The binder covered a largely helical surface of the small ribosomal subunit protein bS20 from Alphaproteobacteria, where aliphatic side chains and methionines lay among lysines, arginines and glutamates. All structures and effects on binding described here were computed, and none was measured.

Target sequence: MANIASAKKRIRSSNKRTAINKNRISAMRTYVKNVEEAISKGKKKEAVEALRLSESHMMVSASKGKANKKAMSRKVSRLNKRIKEIKN

Starting binder sequence: SLEDYIELMYALVILFARFAAASDDPDEIKEMFEYISELLDDHYNEEMEKEKDDEEKAKRIKSTYIESAESLTEIYIMEISAQ

Predicted complex (target, then binder):
């Protein structure tokens, strides 16, 4: 009885964390769809703004103390430069 | 258009980079990595089907996919190593 209650408690905790992760993932899928739509409609300024809003929201929720912040910033900057250099 | 495809591929990698940098849960990062990887594959296949008869565009579609997929994987490995 006590062992079963403890197992049920652990299962409930895991389900709560999974639900929170689903909310972040669902929000991100929405950001992705918004960027896809903006680009396909040729609304480059709206696509850039959607990327900027996703960054602002993610920075508010961001993990603290990650060692790779500078390396990540450089990679993101390089990719943004590639987008700006699109010429055809 | 090819320009739209290229912009989208790099934008998807940027979105993943920001999501992973903001996460402290490697399972969440893995799920998003798989999702974005699938989108890269889908957009590559769609764009290649449109442009396969244009050799120069097909080369550009493939090189963009390779760069995007490599960048996505590098970011993923970097972020899970930091966990």
């Amino acid at each position: 009885m006590a062992n079963i209650a403890s197992a049920k408690k652990r299962i409930r905790s895991s389900n709560k964390r999974t639900a929170i992760n689903k909310n972040r993932i669902s929000a991100m899928r929405t950001y992705v769809k918004n960027v896809e739509e903006a680009i396909s409609k040729g609304k480059k300024k709206e696509a850039v703004e959607a990327l900027r809003l996703s960054e602002s929201h993610m920075m508010v929720s961001a993990s603290k103390g990650k060692a790779n912040k500078k390396a990540m910033s450089r990679k993101v900057s390089r990719l943004n430069k590639r987008i700006k250099e699109i010429k055809n | 258009s090819l320009e739209d495809y290229i912009e989208l591929m790099y934008a998807l990698v940027i979105l993943f980079a920001r999501f992973a940098a903001a996460s402290d849960d490697p399972d969440e990062i893995k799920e998003m990595f798989e999702y974005i990887s699938e989108l890269l594959d889908d957009h590559y296949n769609e764009e290649m089907e449109k442009e396969k008869d244009d050799e120069e565009k097909a080369k550009r579609i493939k090189s963009t996919y390779i760069e995007s997929a490599e960048s996505l994987t590098e970011i993923y490995i970097m972020e899970i190593s930091a966990q």

The binder had 83 residues in three helices. Its first helix ran from target Ile39 and Ile86, past Leu51 and Leu79, to Met28 and Met58. The second lay against target Ile25 and Val32, and the third against Met72, Lys75 and Arg82. Each trial edited the best binder so far, termed the parent, which was replaced only when a variant improved on it.

The first trial, R18I/E31S, left predicted binding comparable to the parent's. Binder Arg18, in the first helix, had formed a salt bridge with target Glu55 and touched Met58 and Val76. Isoleucine kept only nonpolar contact with Glu55 and Met58, while Ser31 in the second helix scarcely reached target Ile25. The salt bridge therefore seemed dispensable.

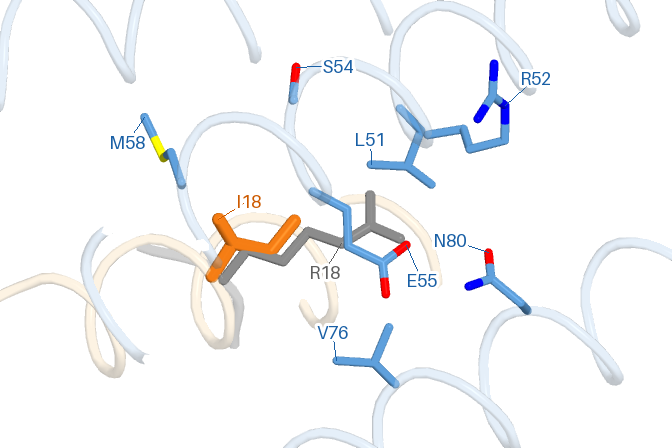
R18I beside target Glu55, Met58 and Val76, with the old side chain gray, the new one orange and target residues blue. Here and below, any dashes link polar atoms that lie close in one sampled model; the discussion ignores those that don't recur across predictions.

The E67R/E79R variant was judged a worse binder in the prediction. In the third helix, Glu67 had paired with target Arg82 and Glu79 had rested against target Met72. The variant could not be placed reliably, so its contacts were unknown, but reversing two negative charges beside a basic surface plausibly introduced repulsion.

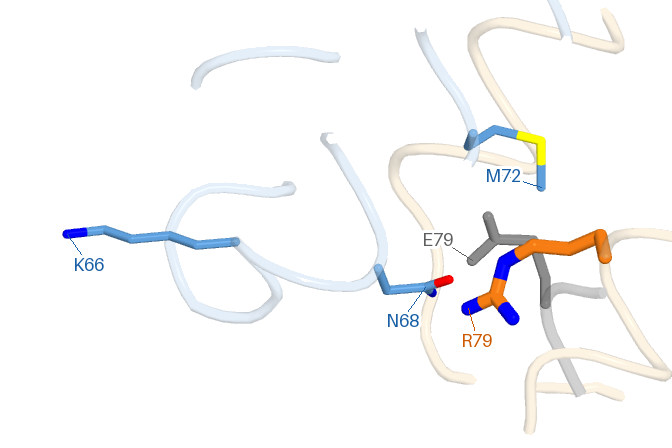
E79R with target Lys66, Asn68 and Met72.

L15F/I75L underperformed the parent in predicted binding. Binder Leu15, midway along the first helix, had nestled among target Met28, Val32, Val35 and Leu51, and Ile75 in the third had met target Met72. No dependable complex emerged. A rigid ring may have been too bulky at position 15, although the two edits were not separated.

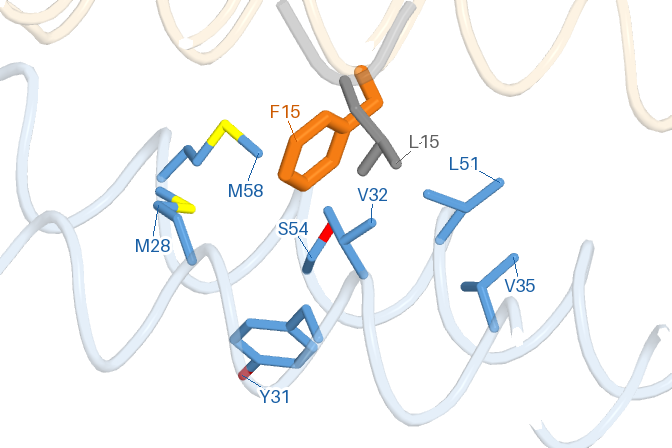
L15F among target Met28, Val32, Val35 and Leu51.

With Y10F/I36F, modelled binding stayed level. Phe10 in the first helix retained the tyrosine's contacts with target Leu79, Arg82 and Ile83, suggesting that the hydroxyl contributed little. In the second helix, Phe36 lay against target Met28 and Val32, whereas isoleucine had only grazed Val32. Binder Leu12 and Leu39 also gained contact with that valine and Tyr35 lost it, a rearrangement without net benefit.

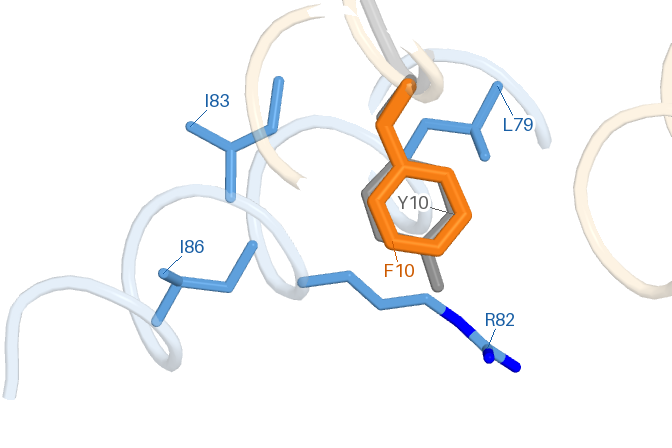
Y10F with target Leu79, Arg82, Ile83 and Ile86.

R18Q/D25N improved predicted engagement and became the parent. Like isoleucine earlier, Gln18 stayed against target Glu55 and Met58 without the salt bridge. In the loop after the first helix, Asp25 had hydrogen-bonded to target Asn21; Asn25 bonded instead to the backbone of target Arg17 and Ala19, and binder Glu28 gained a bond to the Asn21 backbone. An amide can donate hydrogen bonds where a carboxylate cannot, which may have helped, but neither edit was tested alone.

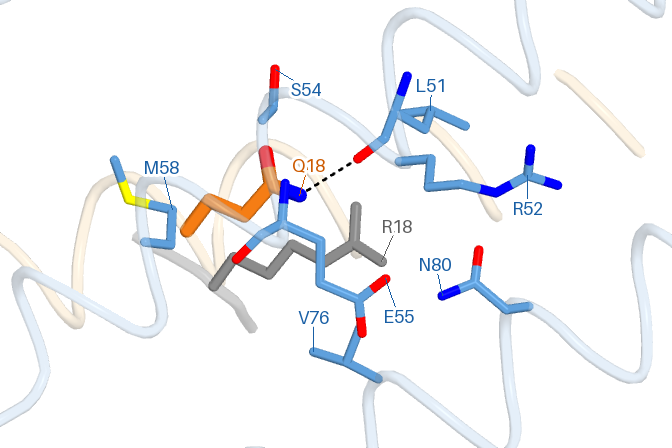
R18Q with target Ser54, Glu55, Met58 and Val76.

The E3L variant was predicted to bind about as well as the parent. Glu3, at the start of the first helix, had leaned on target Ile86, while leucine merely brushed Ile86, Lys87 and Asn88. The position was probably too peripheral for a hydrophobic side chain to become buried.

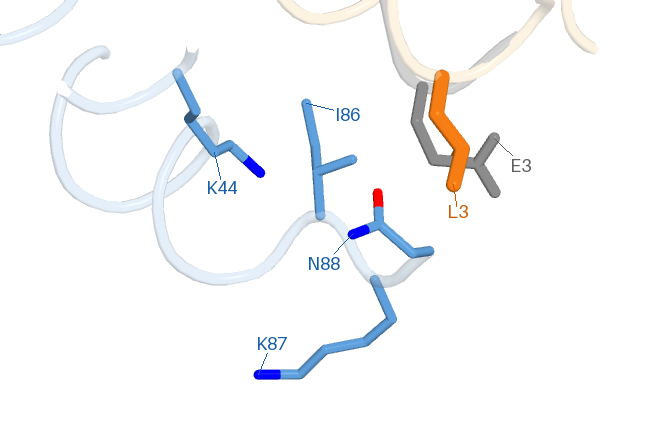
E3L near target Ile86, Lys87 and Asn88.

L15Y fell short of the parent in computed binding. Tyrosine kept the contact with target Met28 but exchanged Val32, Val35 and Leu51 for Tyr31, Ser54 and Met58. Because this edit stood alone, it showed a preference for leucine, presumably because the larger ring could not fit the same aliphatic pocket.

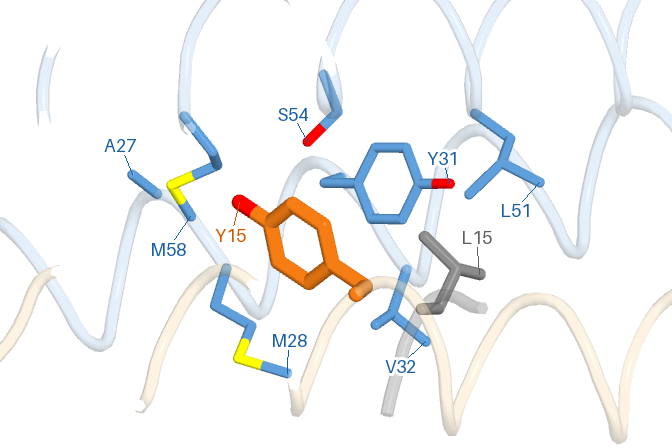
L15Y with target Met28, Tyr31, Val32, Leu51, Ser54 and Met58.

Given L15F/E28A, predicted binding dropped sharply, and no reliable arrangement was found. Besides putting a ring in place of Leu15 again, the variant removed the second-helix glutamate that had bridged to target Arg24, touched Ile25 and bonded to the Asn21 backbone. Either change could have contributed, though an aromatic residue at position 15 had now accompanied a decline each time.

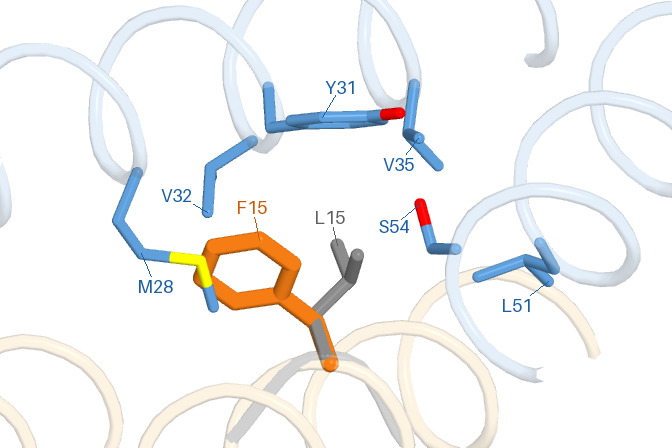
L15F, with the variant superimposed on the earlier design's pose, among target Met28, Val32, Val35 and Leu51.

F19V/M32F reduced the expected engagement. Binder Phe19, late in the first helix, had lain against target Arg24, Ile25 and Met28, with a backbone hydrogen bond to Arg24. Valine touched Met28 and Met58 but lost Arg24 and Ile25. Phe32 in the second helix preserved methionine's contacts with target Ile25 and Met28, making the smaller residue at position 19 the likelier cause.

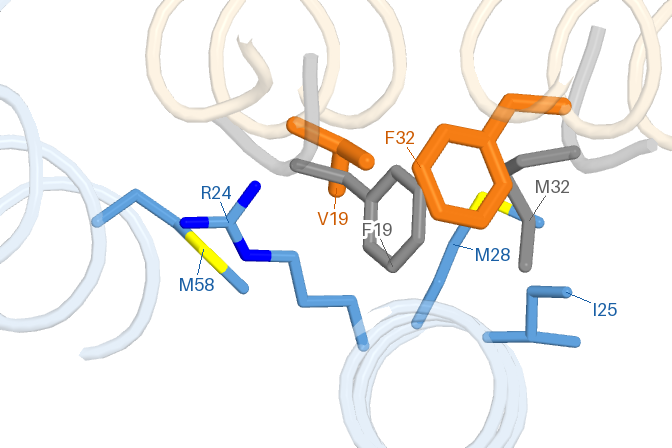
F19V/M32F with target Arg24, Ile25, Met28 and Met58.

The F19N/E74K variant was predicted to bind far worse. It put a small polar group in the phenylalanine's largely nonpolar site, and a positive charge where Glu74, in the third helix, had paired with target Lys75. Both changes were chemically unpromising, but the modelled complex was too uncertain to tell their effects apart.

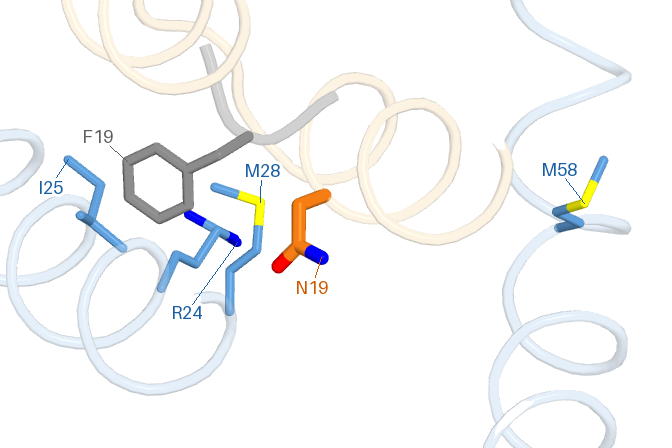
F19N with target Arg24, Ile25, Met28 and Met58.

F19V/S23N also trailed the parent by a wide margin in the prediction, and its position on the target was unresolved. Binder Ser23, in the loop, had only skimmed target Arg24. Loss of the Phe19 ring was again a plausible cause, although the steeper fall than with F19V/M32F suggested that the accompanying edit mattered too.

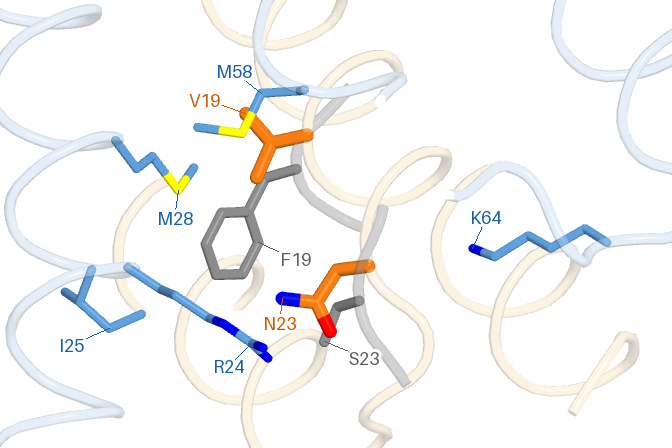
F19V/S23N with target Arg24, Ile25, Met28 and Lys64.

With D4Q/E7L, predicted binding rose, and both edits were carried forward. Early in the first helix, Gln4 gave up aspartate's salt bridge with target Lys44 but hydrogen-bonded to the backbone of target Ile39. Leu7 kept glutamate's contacts with target Ile39, Lys44 and Ile83 and added Ile86. Leucine probably suited this cluster of isoleucines better than a carboxylate, though the gain belonged to the pair.

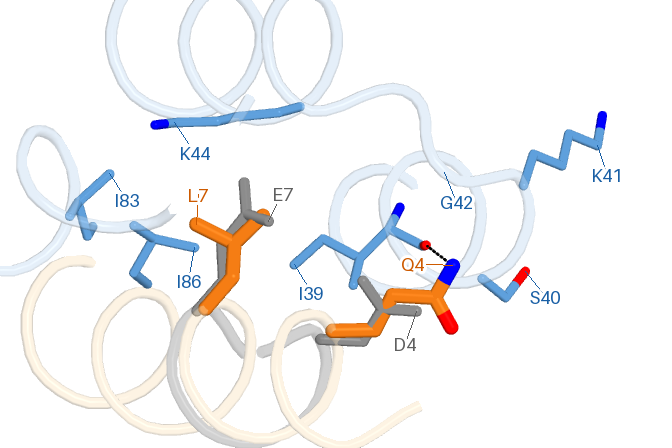
D4Q/E7L with target Ile39, Lys44, Ile83 and Ile86.

Q4M/D24V had little net effect on modelled engagement. Met4 lost the hydrogen bond to target Ile39 but lay against Ile39 and Gly42. In the loop, Val24 settled against target Lys64, whereas aspartate had only approached Lys64 and Lys66. The added nonpolar contact may have offset the lost bond.

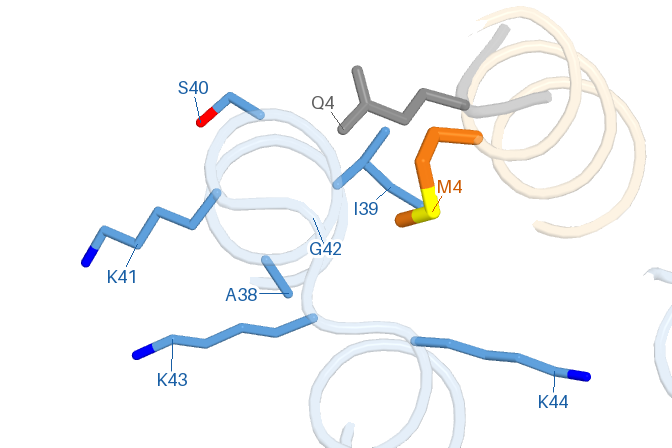
Q4M with target Ile39, Gly42 and Lys44.

The L7W/Y35W variant was judged weaker in predicted binding. Trp7 retained target Ile39, Lys44 and Ile83 but traded Ile86 for Ala47, while Trp35 in the second helix touched target Arg29 and Val32 as tyrosine had. Binder Gln18 lost contact with target Met58, and Glu31 gained a salt bridge with target Arg29. These contacts did not clearly explain the decline.

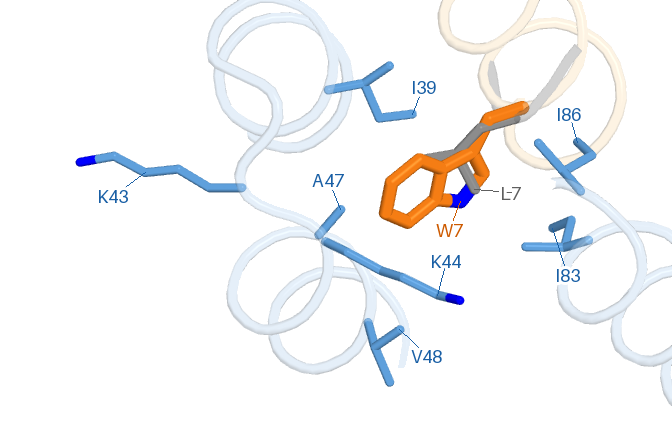
L7W with target Ile39, Lys44, Ala47, Ile83 and Ile86.

L7F/E28S roughly matched the parent in computed binding. Phe7 reached the same target residues as tryptophan had, so trading Ile86 for Ala47 was unlikely by itself to account for the preceding result. Ser28 touched target Ile25 but lacked glutamate's links to Ile20, Asn21 and Arg24. Binder Phe19 also lost its bond to Arg24, while the backbone of binder Ala20 and Ser23 gained bonds to target Lys66, perhaps in compensation.

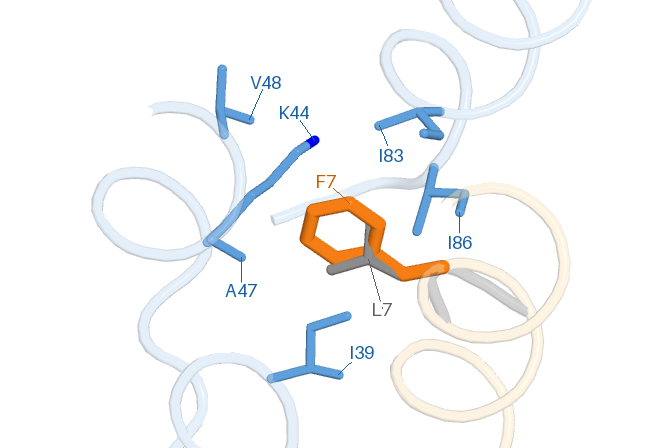
L7F with target Ile39, Lys44, Ala47, Ile83 and Ile86.

Given I6Q alone, expected binding increased, and this variant became the parent. Glutamine rested against target Ile86 as isoleucine had, while binder Tyr10 gained contact with Ile86 and Leu7 lost it. A polar residue may have suited this edge of the first helix, but so small a rearrangement offered no clear explanation.

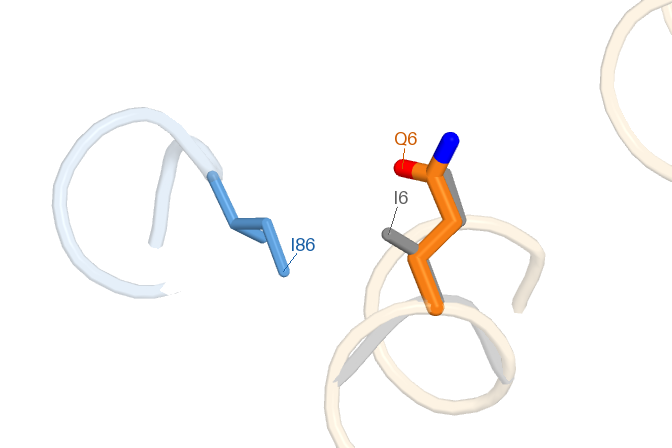
I6Q beside target Ile86.

F19M lowered predicted engagement. Methionine kept target Met28 and Met58 and added Tyr31, but lost Ile25 and Arg24, including the backbone hydrogen bond. Binder Leu15 also slipped away from target Met28 and Val35. This single edit suggested that a flexible hydrophobic chain could not replace the broad ring, which may also have steadied neighboring contacts.

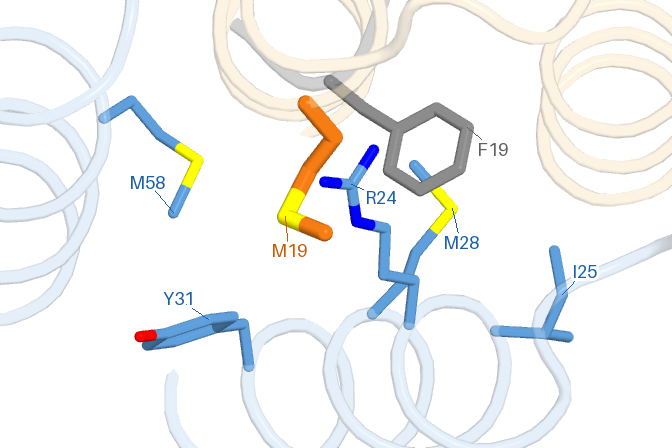
F19M with target Arg24, Ile25, Met28, Tyr31 and Met58.

The A22G/K50E variant was predicted to bind better and replaced the parent. At the end of the first helix, Ala22 had touched target Met58, whereas Gly22 formed a backbone hydrogen bond to target Arg24. Position 50, in the second helix, made no persistent target contact before or after. Glycine may have let the backbone turn toward Arg24, and glutamate may have complemented the basic target at a distance; their contributions were not separated.

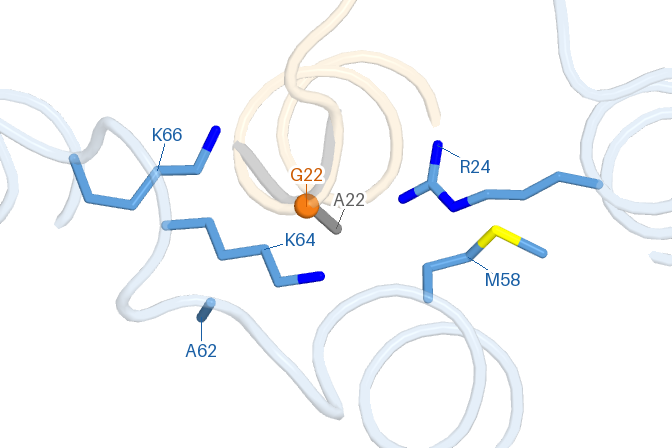
A22G with target Arg24, Met58, Ala62 and Lys66.

L8M/F19M fell far below the parent in modelled binding. Met8 in the first helix kept leucine's contacts with target Glu36 and Ile39. Met19 retained the backbone bond to target Arg24 this time, yet again lost the ring's packing against Arg24 and Ile25, and binder Leu15 again left target Met28. This pointed to packing rather than the hydrogen bond, although the contacts did not explain why the loss exceeded that with F19M alone.

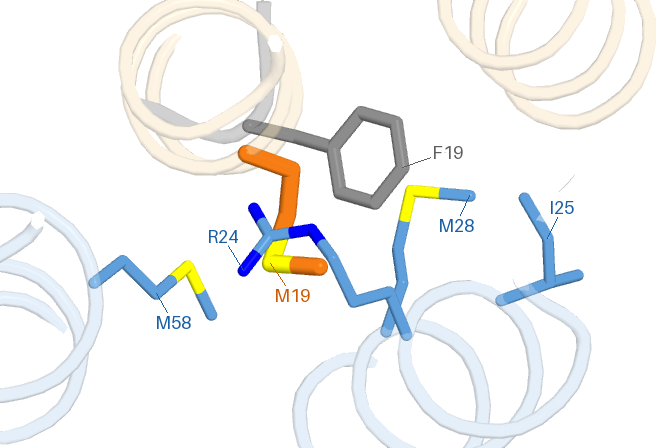
F19M with target Arg24, Ile25, Met28 and Met58.

The best design overall carried D4Q/I6Q/E7L/R18Q/A22G/D25N/K50E and was predicted to bind far better than the starting binder, with a confidently modelled interface.

Final binder sequence: SLEQYQLLMYALVILFAQFAAGSDNPDEIKEMFEYISELLDDHYNEEMEEEKDDEEKAKRIKSTYIESAESLTEIYIMEISAQ

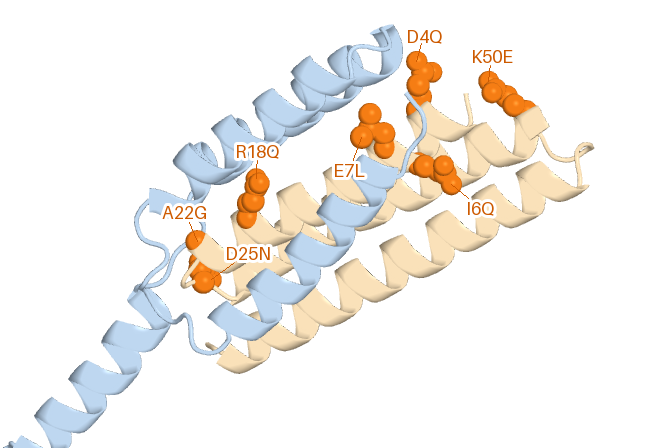
The final complex, with the target pale blue, the binder pale orange and side chains that differ from the start as orange spheres.

The predictions favored a binder with a closely fitted hydrophobic first helix. They called for leucine at position 15, among target Met28, Val32, Val35 and Leu51, and phenylalanine at position 19, spanning target Arg24, Ile25, Met28 and Met58. Every variant with a ring at 15, or without one at 19, fared worse. Position 7 accommodated leucine or phenylalanine against target Ile39 and Ile83, and position 10 either tyrosine or phenylalanine against target Arg82 and Ile83.

Around this core, the favored designs carried neutral amides at positions 4, 6, 18 and 25 and glycine at 22, although only Gln6 was tested alone. In the final model, binder Gln4 bonded to the backbone of target Ile39, Gln18 to target Ser54 and the backbone of Leu51 and Glu55, and Asn25 to the backbone of target Thr18. Extra hydrophobicity at positions 3, 4 and 24 brought no predicted gain, and paired tryptophans at 7 and 35 were disfavored. Finally, although some salt bridges appeared expendable, the predictions favored keeping Glu67 and Glu74 opposite target Arg82 and Lys75 and, on the evidence of paired edits, avoiding positive charges on that face of the third helix.